# Sizing up a nanobody against a Streptomyces acyl carrier protein

Our starting design is a 126-residue nanobody, modelled with its three CDR loops and part of its framework against a largely helical face of an acyl carrier protein from Streptomyces.

Target sequence: MATTRRETLEDLIHWRRDLPELRAALRRHTGPATVTFTRSHAAAALERTIAGLAIPSQLAAWTQAVHFEEDVDINDNDLDLLTQFLLELSTPELFTPVTLATCQHWLVRLRSTLDG

Starting nanobody: QVQLVESGGGLVQAGGSLRLSCAASGRLYLKFMVGWFRQAPGKEREIVGAIIWNNGRTYYADSVRGRVTISRDYAQNTVYLQMNSLKPEDTAVYYCAAITMSDDGDDGENSIEIYWGQGTQVTVSS

Modelled complex:
């Protein structure tokens, strides 16, 4: 059985596969689907990069794929925070470079506002 | 490939309102968003807000919280920035930018292009 679009979108936000594979799968599976991007997804990507399992340029590319994907939604409670996360990390030319320090800063920020 | 023209700037009294327009032309079939930025003399450029063109998701900076609204008009290919309750610290040159993404690379890289408008001056007098 082929992977569904929803399953591919879940793999994207969880960063379960390499980006070229995810892009190819998304092109093949075009039906309606929606997934929700959460603080846990953002934190996991940052942790992956801090741990050296990805480099900052790979994090930026992954963030771009998430940010510009129309079928990825964000819940109301975290809309501003996670939209800012995606915006800043997807277009570092407009903000600051994506570095290990940037990742650590964002990880603290994502964790510090959970009971706000 | 994408051209942007801002309009609607001018001189306004504190507490007043202005509506800025960003008219886009060219290759508008890509995945993109439109951002509004501003730069006051001697300061770094800062984001005011943004809209993802296809799904309408918006973002607003804290400095303008509750005073601005971004909207789009599909028929006119135009994005608007409505600014209310203007303050002297809102004085700046305002720019719109289209940020486009292409994912047709074969090595895991995305292609990001940023297209800037020429800017429009907003001056808020006390």
């Amino acid at each position: 059985m082929a992977t569904t679009r929803r399953e591919t979108l879940e793999d994207l936000i969880h960063w379960r596969r390499d980006l070229p594979e995810l892009r190819a799968a998304l092109r093949r599976h075009t039906g309606p689907a929606t997934v929700t991007f959460t603080r846990s997804h953002a934190a996991a990507a940052l942790e992956r990069t801090i741990a050296g399992l990805a480099i900052p340029s790979q994090l930026a590319a992954w963030t771009q794929a998430v940010h510009f994907e129309e079928d990825v939604d964000i819940n109301d409670n975290d809309l501003d925070l996670l939209t800012q996360f995606l915006l800043e990390l997807s277009t570092p030319e407009l903000f600051t470079p994506v570095t290990l320090a940037t990742c650590q800063h964002w990880l603290v920020r994502l964790r510090s506002t959970l009971d706000g | 490939q994408v051209q942007l023209v801002e309009s609607g700037g001018g001189l306004v009294q504190a507490g007043g309102s202005l509506r800025l327009s960003c008219a886009a032309s060219g290759r508008l079939y890509l995945k993109f968003m439109v951002g509004w930025f501003r730069q006051a003399p001697g300061k770094e450029r800062e984001i005011v807000g943004a809209i993802i063109w296809n799904n309408g998701r918006t973002y607003y900076a804290d400095s303008v919280r509750g005073r601005v609204t971004i909207s789009r008009d599909y028929a006119q290919n135009t994005v608007y920035l409505q600014m209310n309750s203007l303050k002297p610290e809102d004085t700046a040159v305002y720019y719109c930018a289209a940020i486009t993404m292409s994912d047709d690379g074969d090595d895991g890289e995305n292609s990001i292009e940023i297209y800037w408008g020429q800017g429009t001056q907003v001056t808020v007098s006390s």

Residues are numbered sequentially along each chain, not by an antibody scheme. CDR1 and CDR2 cover the target's stretch from His67 to Leu87, CDR3 reaches Arg23 and Gln64, and framework side chains rest on Leu94 and Phe95.

All structures and shifts in binding here come from computation, not experiment. Each trial alters the parent, meaning the best design so far, and all changes are in the nanobody.

## 1. K31I/G105D

Q: In CDR1, Lys31 lies against the target's Phe68 and forms a salt bridge with Glu69. In CDR3, Gly105's backbone hydrogen-bonds to the target's Arg23. What does K31I/G105D do?

A: It is predicted to impair binding severely. Ile31 finds no stable partner, and Asp105 only grazes the target's Arg27. Losing both the charge pair and the backbone bond is a plausible cause, though their shares are unknown.

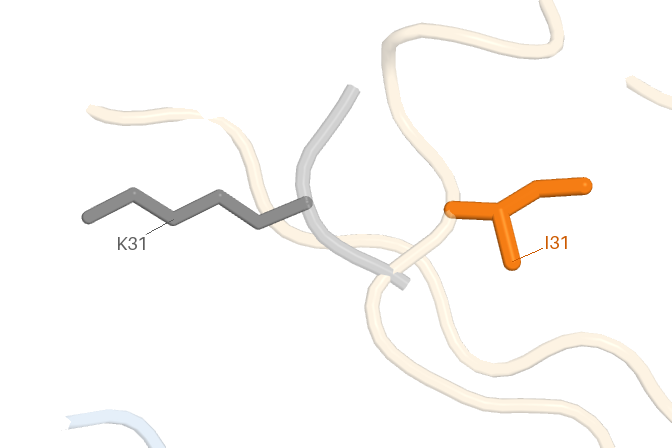
K31I, with the old binder overlaid on the new pose, the old side chain gray and the new one orange; target residues, blue in these close-ups, are too distant to draw. The close-ups each come from a single predicted structure, whose polar contacts are dashed; the text follows the consensus of the predictions, so the two can differ.

## 2. N54Y

Q: Asn54 in CDR2 rests against the target's Glu70. How does the larger tyrosine of N54Y fare?

A: The calculation strongly disfavors it. Tyr54 keeps the Glu70 contact and hydrogen-bonds to the target's Glu69 backbone. However, the nanobody's Arg57 trades its bond to Val72 for a salt bridge with Asp73, and its Tyr59 leaves Thr83. The ring may nudge CDR2 out of position.

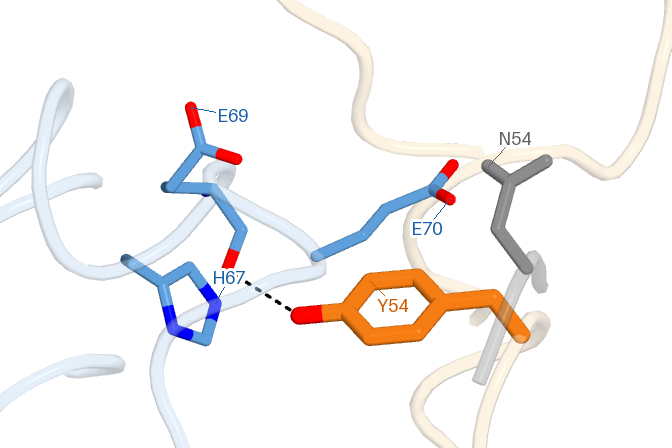
N54Y beside the target's His67, Glu69 and Glu70.

## 3. R57M

Q: Arg57 in CDR2 hydrogen-bonds to the target's Val72 backbone and lies along Ile74 and Leu79. What happens with R57M?

A: Predicted binding diminishes sharply. Met57 still covers Ile74 and Leu79 but cannot donate a side-chain hydrogen bond, suggesting that hydrophobic contact alone is not enough here.

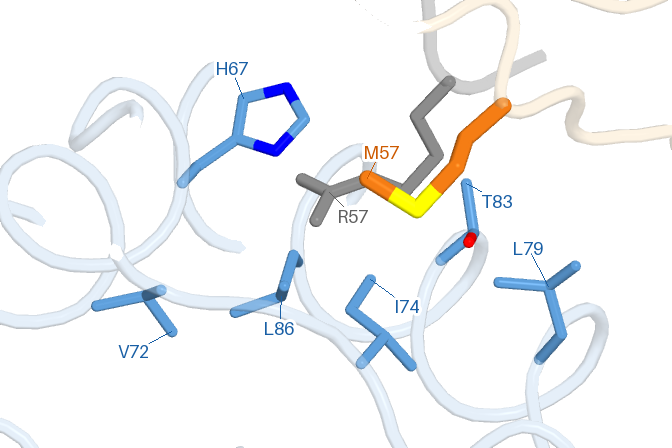
R57M among target residues including Val72, Ile74 and Leu79.

## 4. G108M/E109L

Q: In CDR3, Gly108 skims the target's Leu19, Pro20, Arg23 and Ala61, while Glu109's backbone hydrogen-bonds to Arg23. What comes of G108M/E109L?

A: This pair is disfavored by the calculation. Met108 makes no lasting contact, and Leu109 merely brushes the target's Ala61, without the Arg23 bond. The loop seems to give up a polar attachment for little hydrophobic return.

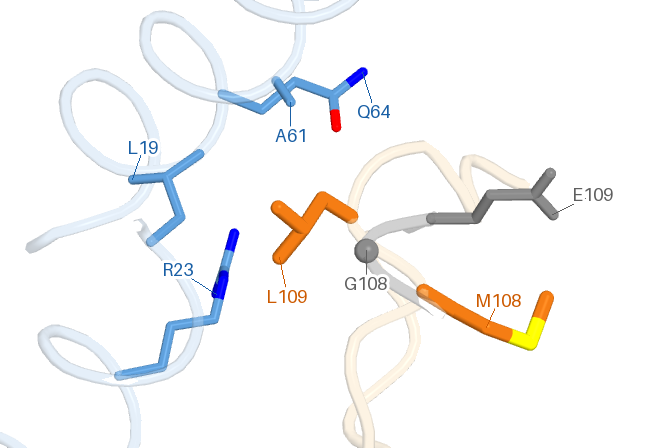
G108M/E109L near the target's Leu19, Arg23, Ala61 and Gln64, with the old binder overlaid on the new pose.

## 5. N54P/Y59Q

Q: Asn54 touches the target's Glu70, and Tyr59, also in CDR2, spreads across Thr83, Gln84 and Leu87. How does N54P/Y59Q compare with the parent?

A: It is heavily disfavored, and the calculation yields no reliable pose from which to read contacts. Proline could distort the loop, and glutamine lacks tyrosine's broad ring. Either might be responsible.

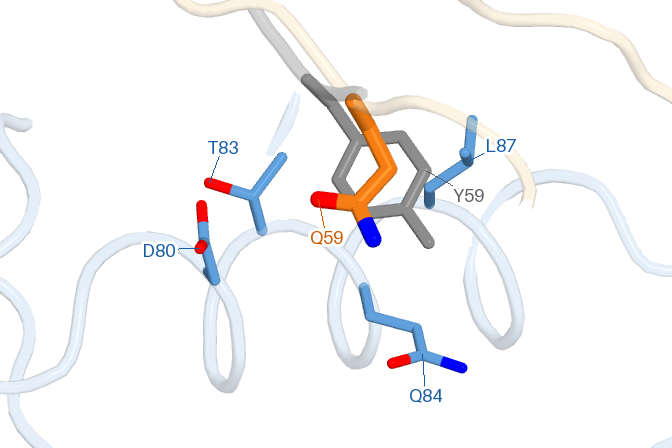
Y59Q with the target's Asp80, Thr83, Gln84 and Leu87.

## 6. D103G/I112L

Q: In CDR3, Asp103 leans on the target's Arg23 and bonds to it through its own backbone, while Ile112 contacts Gln64. What is the effect of D103G/I112L?

A: A large drop in binding is predicted. Leu112 keeps Gln64 and reaches the target's Thr91, but Gly103 drifts free. The nanobody's Arg57 also loses its Val72 bond. Glycine may loosen CDR3, although the leucine could contribute too.

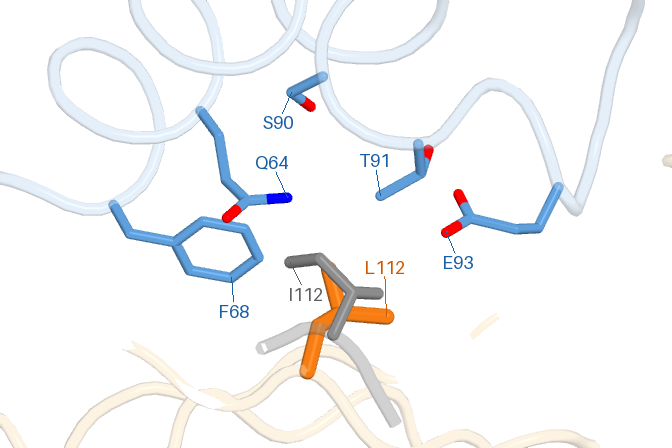
I112L among target residues including Gln64, Phe68 and Thr91.

## 7. R57N

Q: Arg57 spans the target's Ile74 and Leu79 and bonds to the Val72 backbone. What if R57N puts a short polar side chain there?

A: The change is predicted to impair binding. Asn57 hardly reaches Ile74 or Leu79, and the Val72 bond disappears. Together with the methionine result, this suggests the site needs both length and a hydrogen-bonding tip.

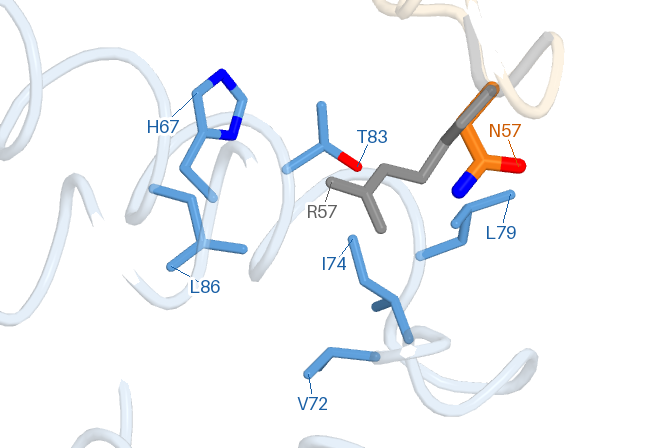
R57N with target residues including Val72, Ile74 and Leu79.

## 8. N54Y/M101I

Q: Asn54 sits by the target's Glu70, and Met101 in CDR3 presses on Phe68. Where does N54Y/M101I land?

A: It is predicted to diminish binding, though less than N54Y alone. Both new residues keep those partners, and the nanobody's Ile99 and Ile112 join in around Phe68, which may soften the loss. As in trial 2, Arg57 lets go of the target's Val72.

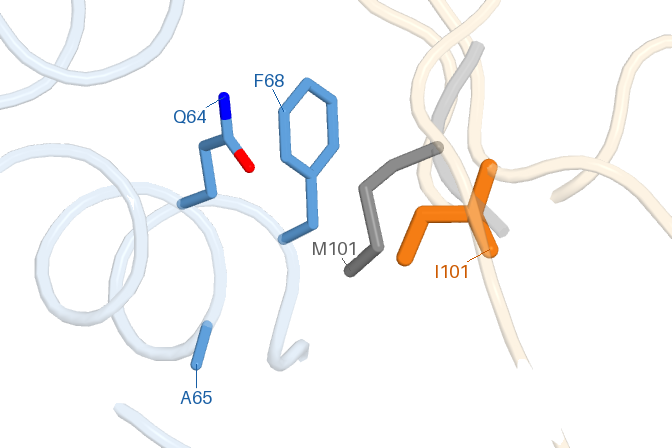
M101I beside the target's Gln64, Ala65 and Phe68.

## 9. M101V

Q: Met101 contacts the ring of the target's Phe68. How does M101V alone perform?

A: The calculation disfavors it. Val101 still touches Phe68, but the nanobody's Asn110 loses its hydrogen bonds to the target's Gln64 and Ala61 backbone. The shorter, branched side chain may alter how CDR3 settles.

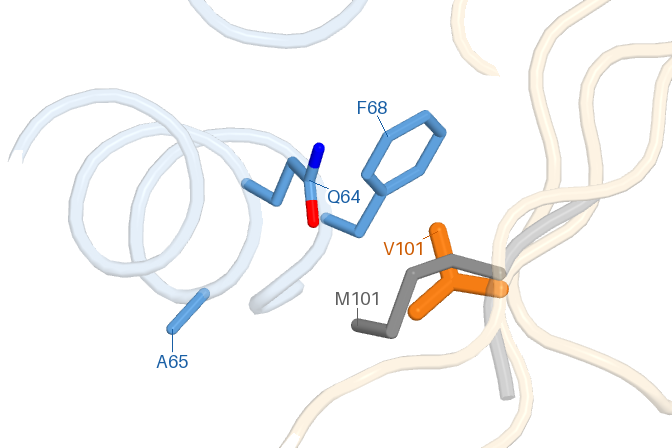
M101V beside the target's Gln64, Ala65 and Phe68.

## 10. K31W/D107N

Q: Lys31 engages the target's Phe68 and Glu69, whereas Asp107 in CDR3 only grazes Pro20. What follows from K31W/D107N?

A: Binding is predicted to diminish greatly. Trp31 has no steady partner, while Asn107 remains at the edge of Pro20. As in trial 1, the nanobody's Phe32 moves onto Phe68 without rescuing the design. The missing salt bridge is a shared suspect, but neither trial isolates it.

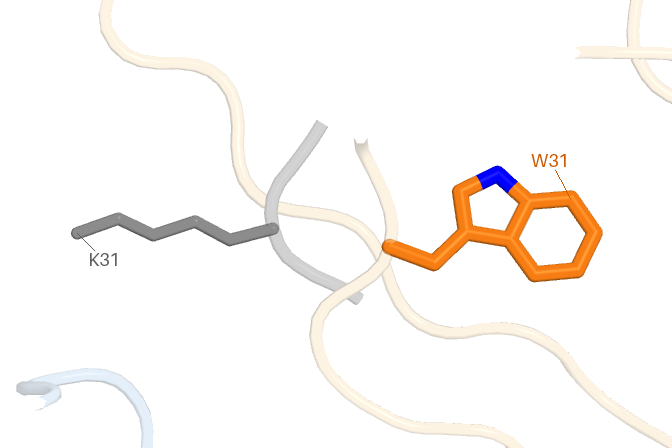
K31W, with the old binder overlaid on the new pose and no target residue near enough to draw.

## 11. R57Q/Y59N

Q: Arg57 meets the target's Val72, Ile74 and Leu79, and Tyr59 covers Thr83, Gln84 and Leu87. What does the calculation make of R57Q/Y59N?

A: It strongly disfavors the pair and cannot place the nanobody with confidence. Two smaller amides probably leave much of this patch uncovered. Both designs lacking Tyr59 have had uncertain poses, though each carries a second change.

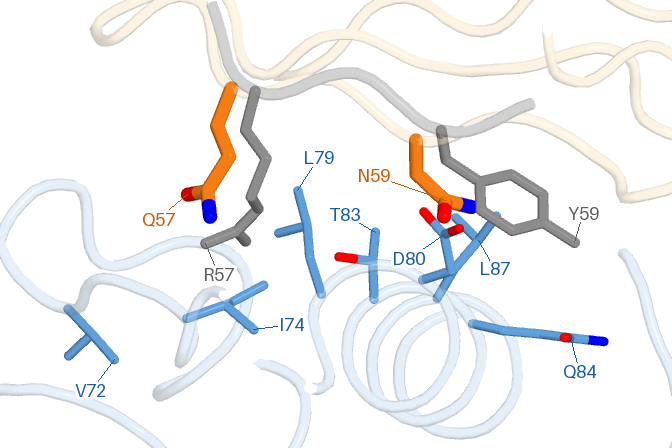
R57Q/Y59N with target residues including Val72, Ile74, Leu79, Thr83 and Leu87.

## 12. N54G/G108Y

Q: Asn54 rests on the target's Glu70, and Gly108 hovers near Leu19, Pro20, Arg23 and Ala61. How does N54G/G108Y fare?

A: It is predicted to boost binding and becomes the new parent. Tyr108 settles on the target's Asp18 and Pro20, and the nanobody's Asp107 gains a backbone hydrogen bond to Arg23. Gly54 has only slight contact with Glu70. Aromatic rings often stack well on proline, and glycine may relax CDR2, so either change could deserve credit.

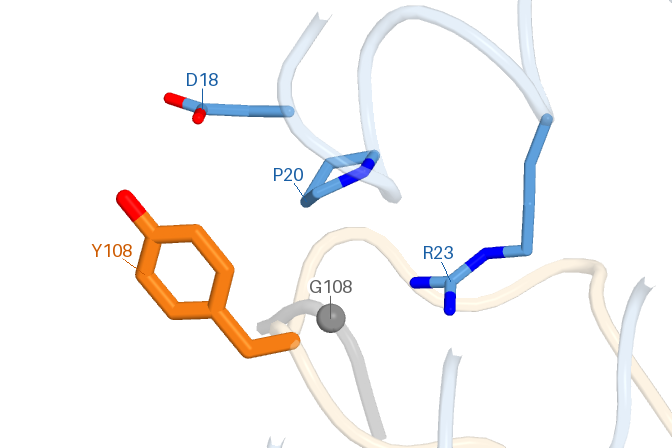
G108Y with the target's Asp18, Pro20 and Arg23.

## 13. D103I/G105E

Q: In this parent, Asp103 lies against the target's Arg23, and its backbone bonds to both Arg23 and Arg27. Gly105's backbone also bonds to Arg23. What does D103I/G105E bring?

A: Predicted binding is essentially unchanged, so the parent stays. Ile103 still leans on Arg23, and Glu105 forms a salt bridge with Arg27. That gain may offset the backbone bonds lost at nanobody positions 103, 105 and 107.

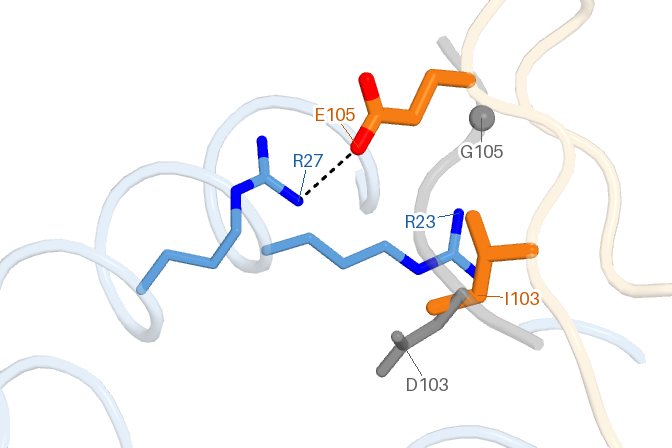
D103I/G105E with the target's Arg23 and Arg27.

## 14. D103I/N110A

Q: Asp103 contacts the target's Arg23 and Arg27, while Asn110 in CDR3 hydrogen-bonds to Arg23, Gln64 and the Ala61 backbone. What about D103I/N110A?

A: The calculation rates it about level with the parent, which is retained. Ile103 stays on Arg23, but Ala110 makes only glancing contacts, and nanobody residues 105 and 107 lose their Arg23 bonds. Tyr108 extends onto the target's Arg23 and Ala24, perhaps compensating.

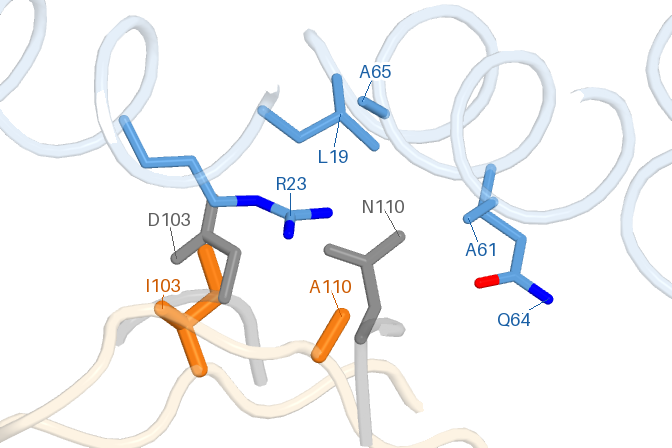
D103I/N110A among target residues including Arg23, Ala61 and Gln64.

## 15. R57N/D104R

Q: Arg57 now hydrogen-bonds to the target's Thr83 and His67 backbone while covering Ile74 and Leu79. Asp104 in CDR3 just brushes Arg27. What results from R57N/D104R?

A: The pair is predicted to impair binding badly. Asn57 keeps Leu79 and Thr83 but loses His67 and Ile74, and Arg104 finds no partner. The nanobody's Lys31 also loses its salt bridge to Glu69. R57N was already disfavored in the earlier parent, and a positive charge near the target's arginines may add to the cost.

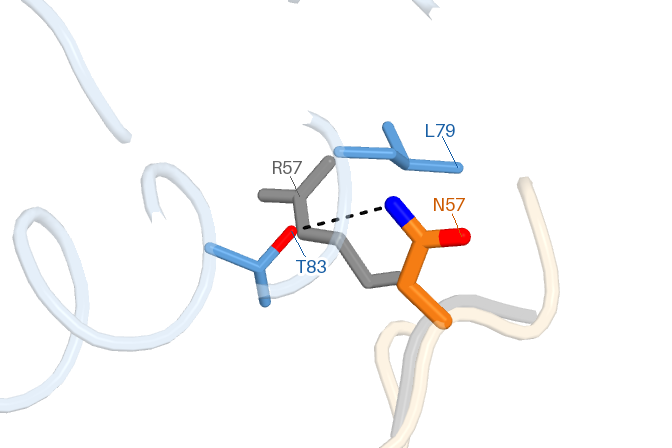
R57N near the target's Leu79 and Thr83, with the old binder overlaid on the new pose.

## 16. I52L

Q: Ile52 in CDR2 sits against the target's His67. What happens when I52L swaps it for its isomer?

A: The change is predicted to improve binding and is carried forward. Leu52 now contacts the target's Phe68. Branching farther from the backbone may help it join the nanobody's Met33 and Met101 around that ring.

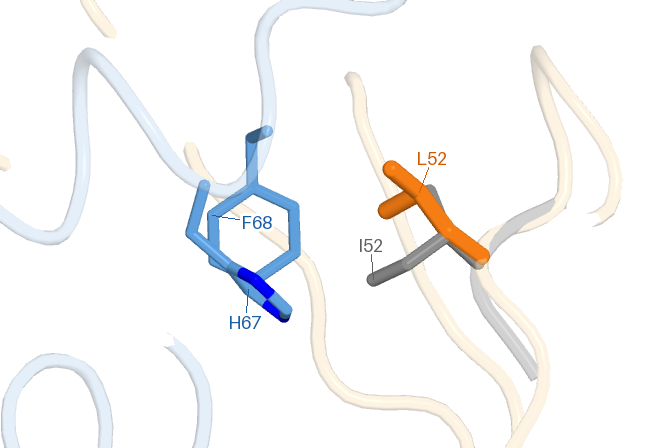
I52L beside the target's His67 and Phe68.

## What this target wants

The best design combines I52L/N54G/G108Y. The calculation favors it over the start and is confident in its interface.

Final nanobody: QVQLVESGGGLVQAGGSLRLSCAASGRLYLKFMVGWFRQAPGKEREIVGAILWGNGRTYYADSVRGRVTISRDYAQNTVYLQMNSLKPEDTAVYYCAAITMSDDGDDYENSIEIYWGQGTQVTVSS

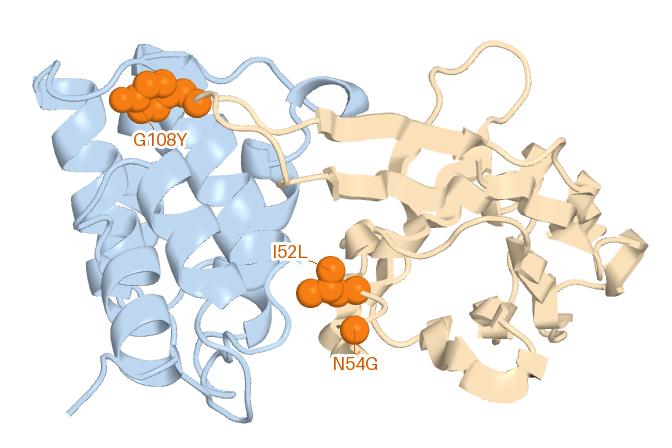
The final complex, with the target pale blue, the nanobody pale orange and the side chains that differ from the start as orange spheres.

The predictions favor a hydrophobic center, with the nanobody's Met33, Leu52 and Met101 around the target's Phe68. Nanobody residues Phe37, Ile99, Ile114 and Trp116 cover the target's Leu94 throughout, but were never varied.

Around that center, the favored nanobodies keep Lys31 paired with the target's Glu69, the long Arg57 crossing Ile74 and Leu79 and bonding to target backbone, and the aromatic Tyr59 over Thr83, Gln84 and Leu87. Gly54 and Tyr108, the latter on the target's Pro20, are favored as a pair. CDR3's hydrogen bonds to the target's Arg23 appear more negotiable: with Tyr108 present, designs carrying Ile103 plus Glu105 or Ala110 hold level.

In the nanobody, the predictions argue against methionine or asparagine at 57, tyrosine at 54 and valine at 101. On evidence from paired changes only, they also discourage hydrophobic residues at 31, small amides at 59, glycine at 103 and arginine at 104.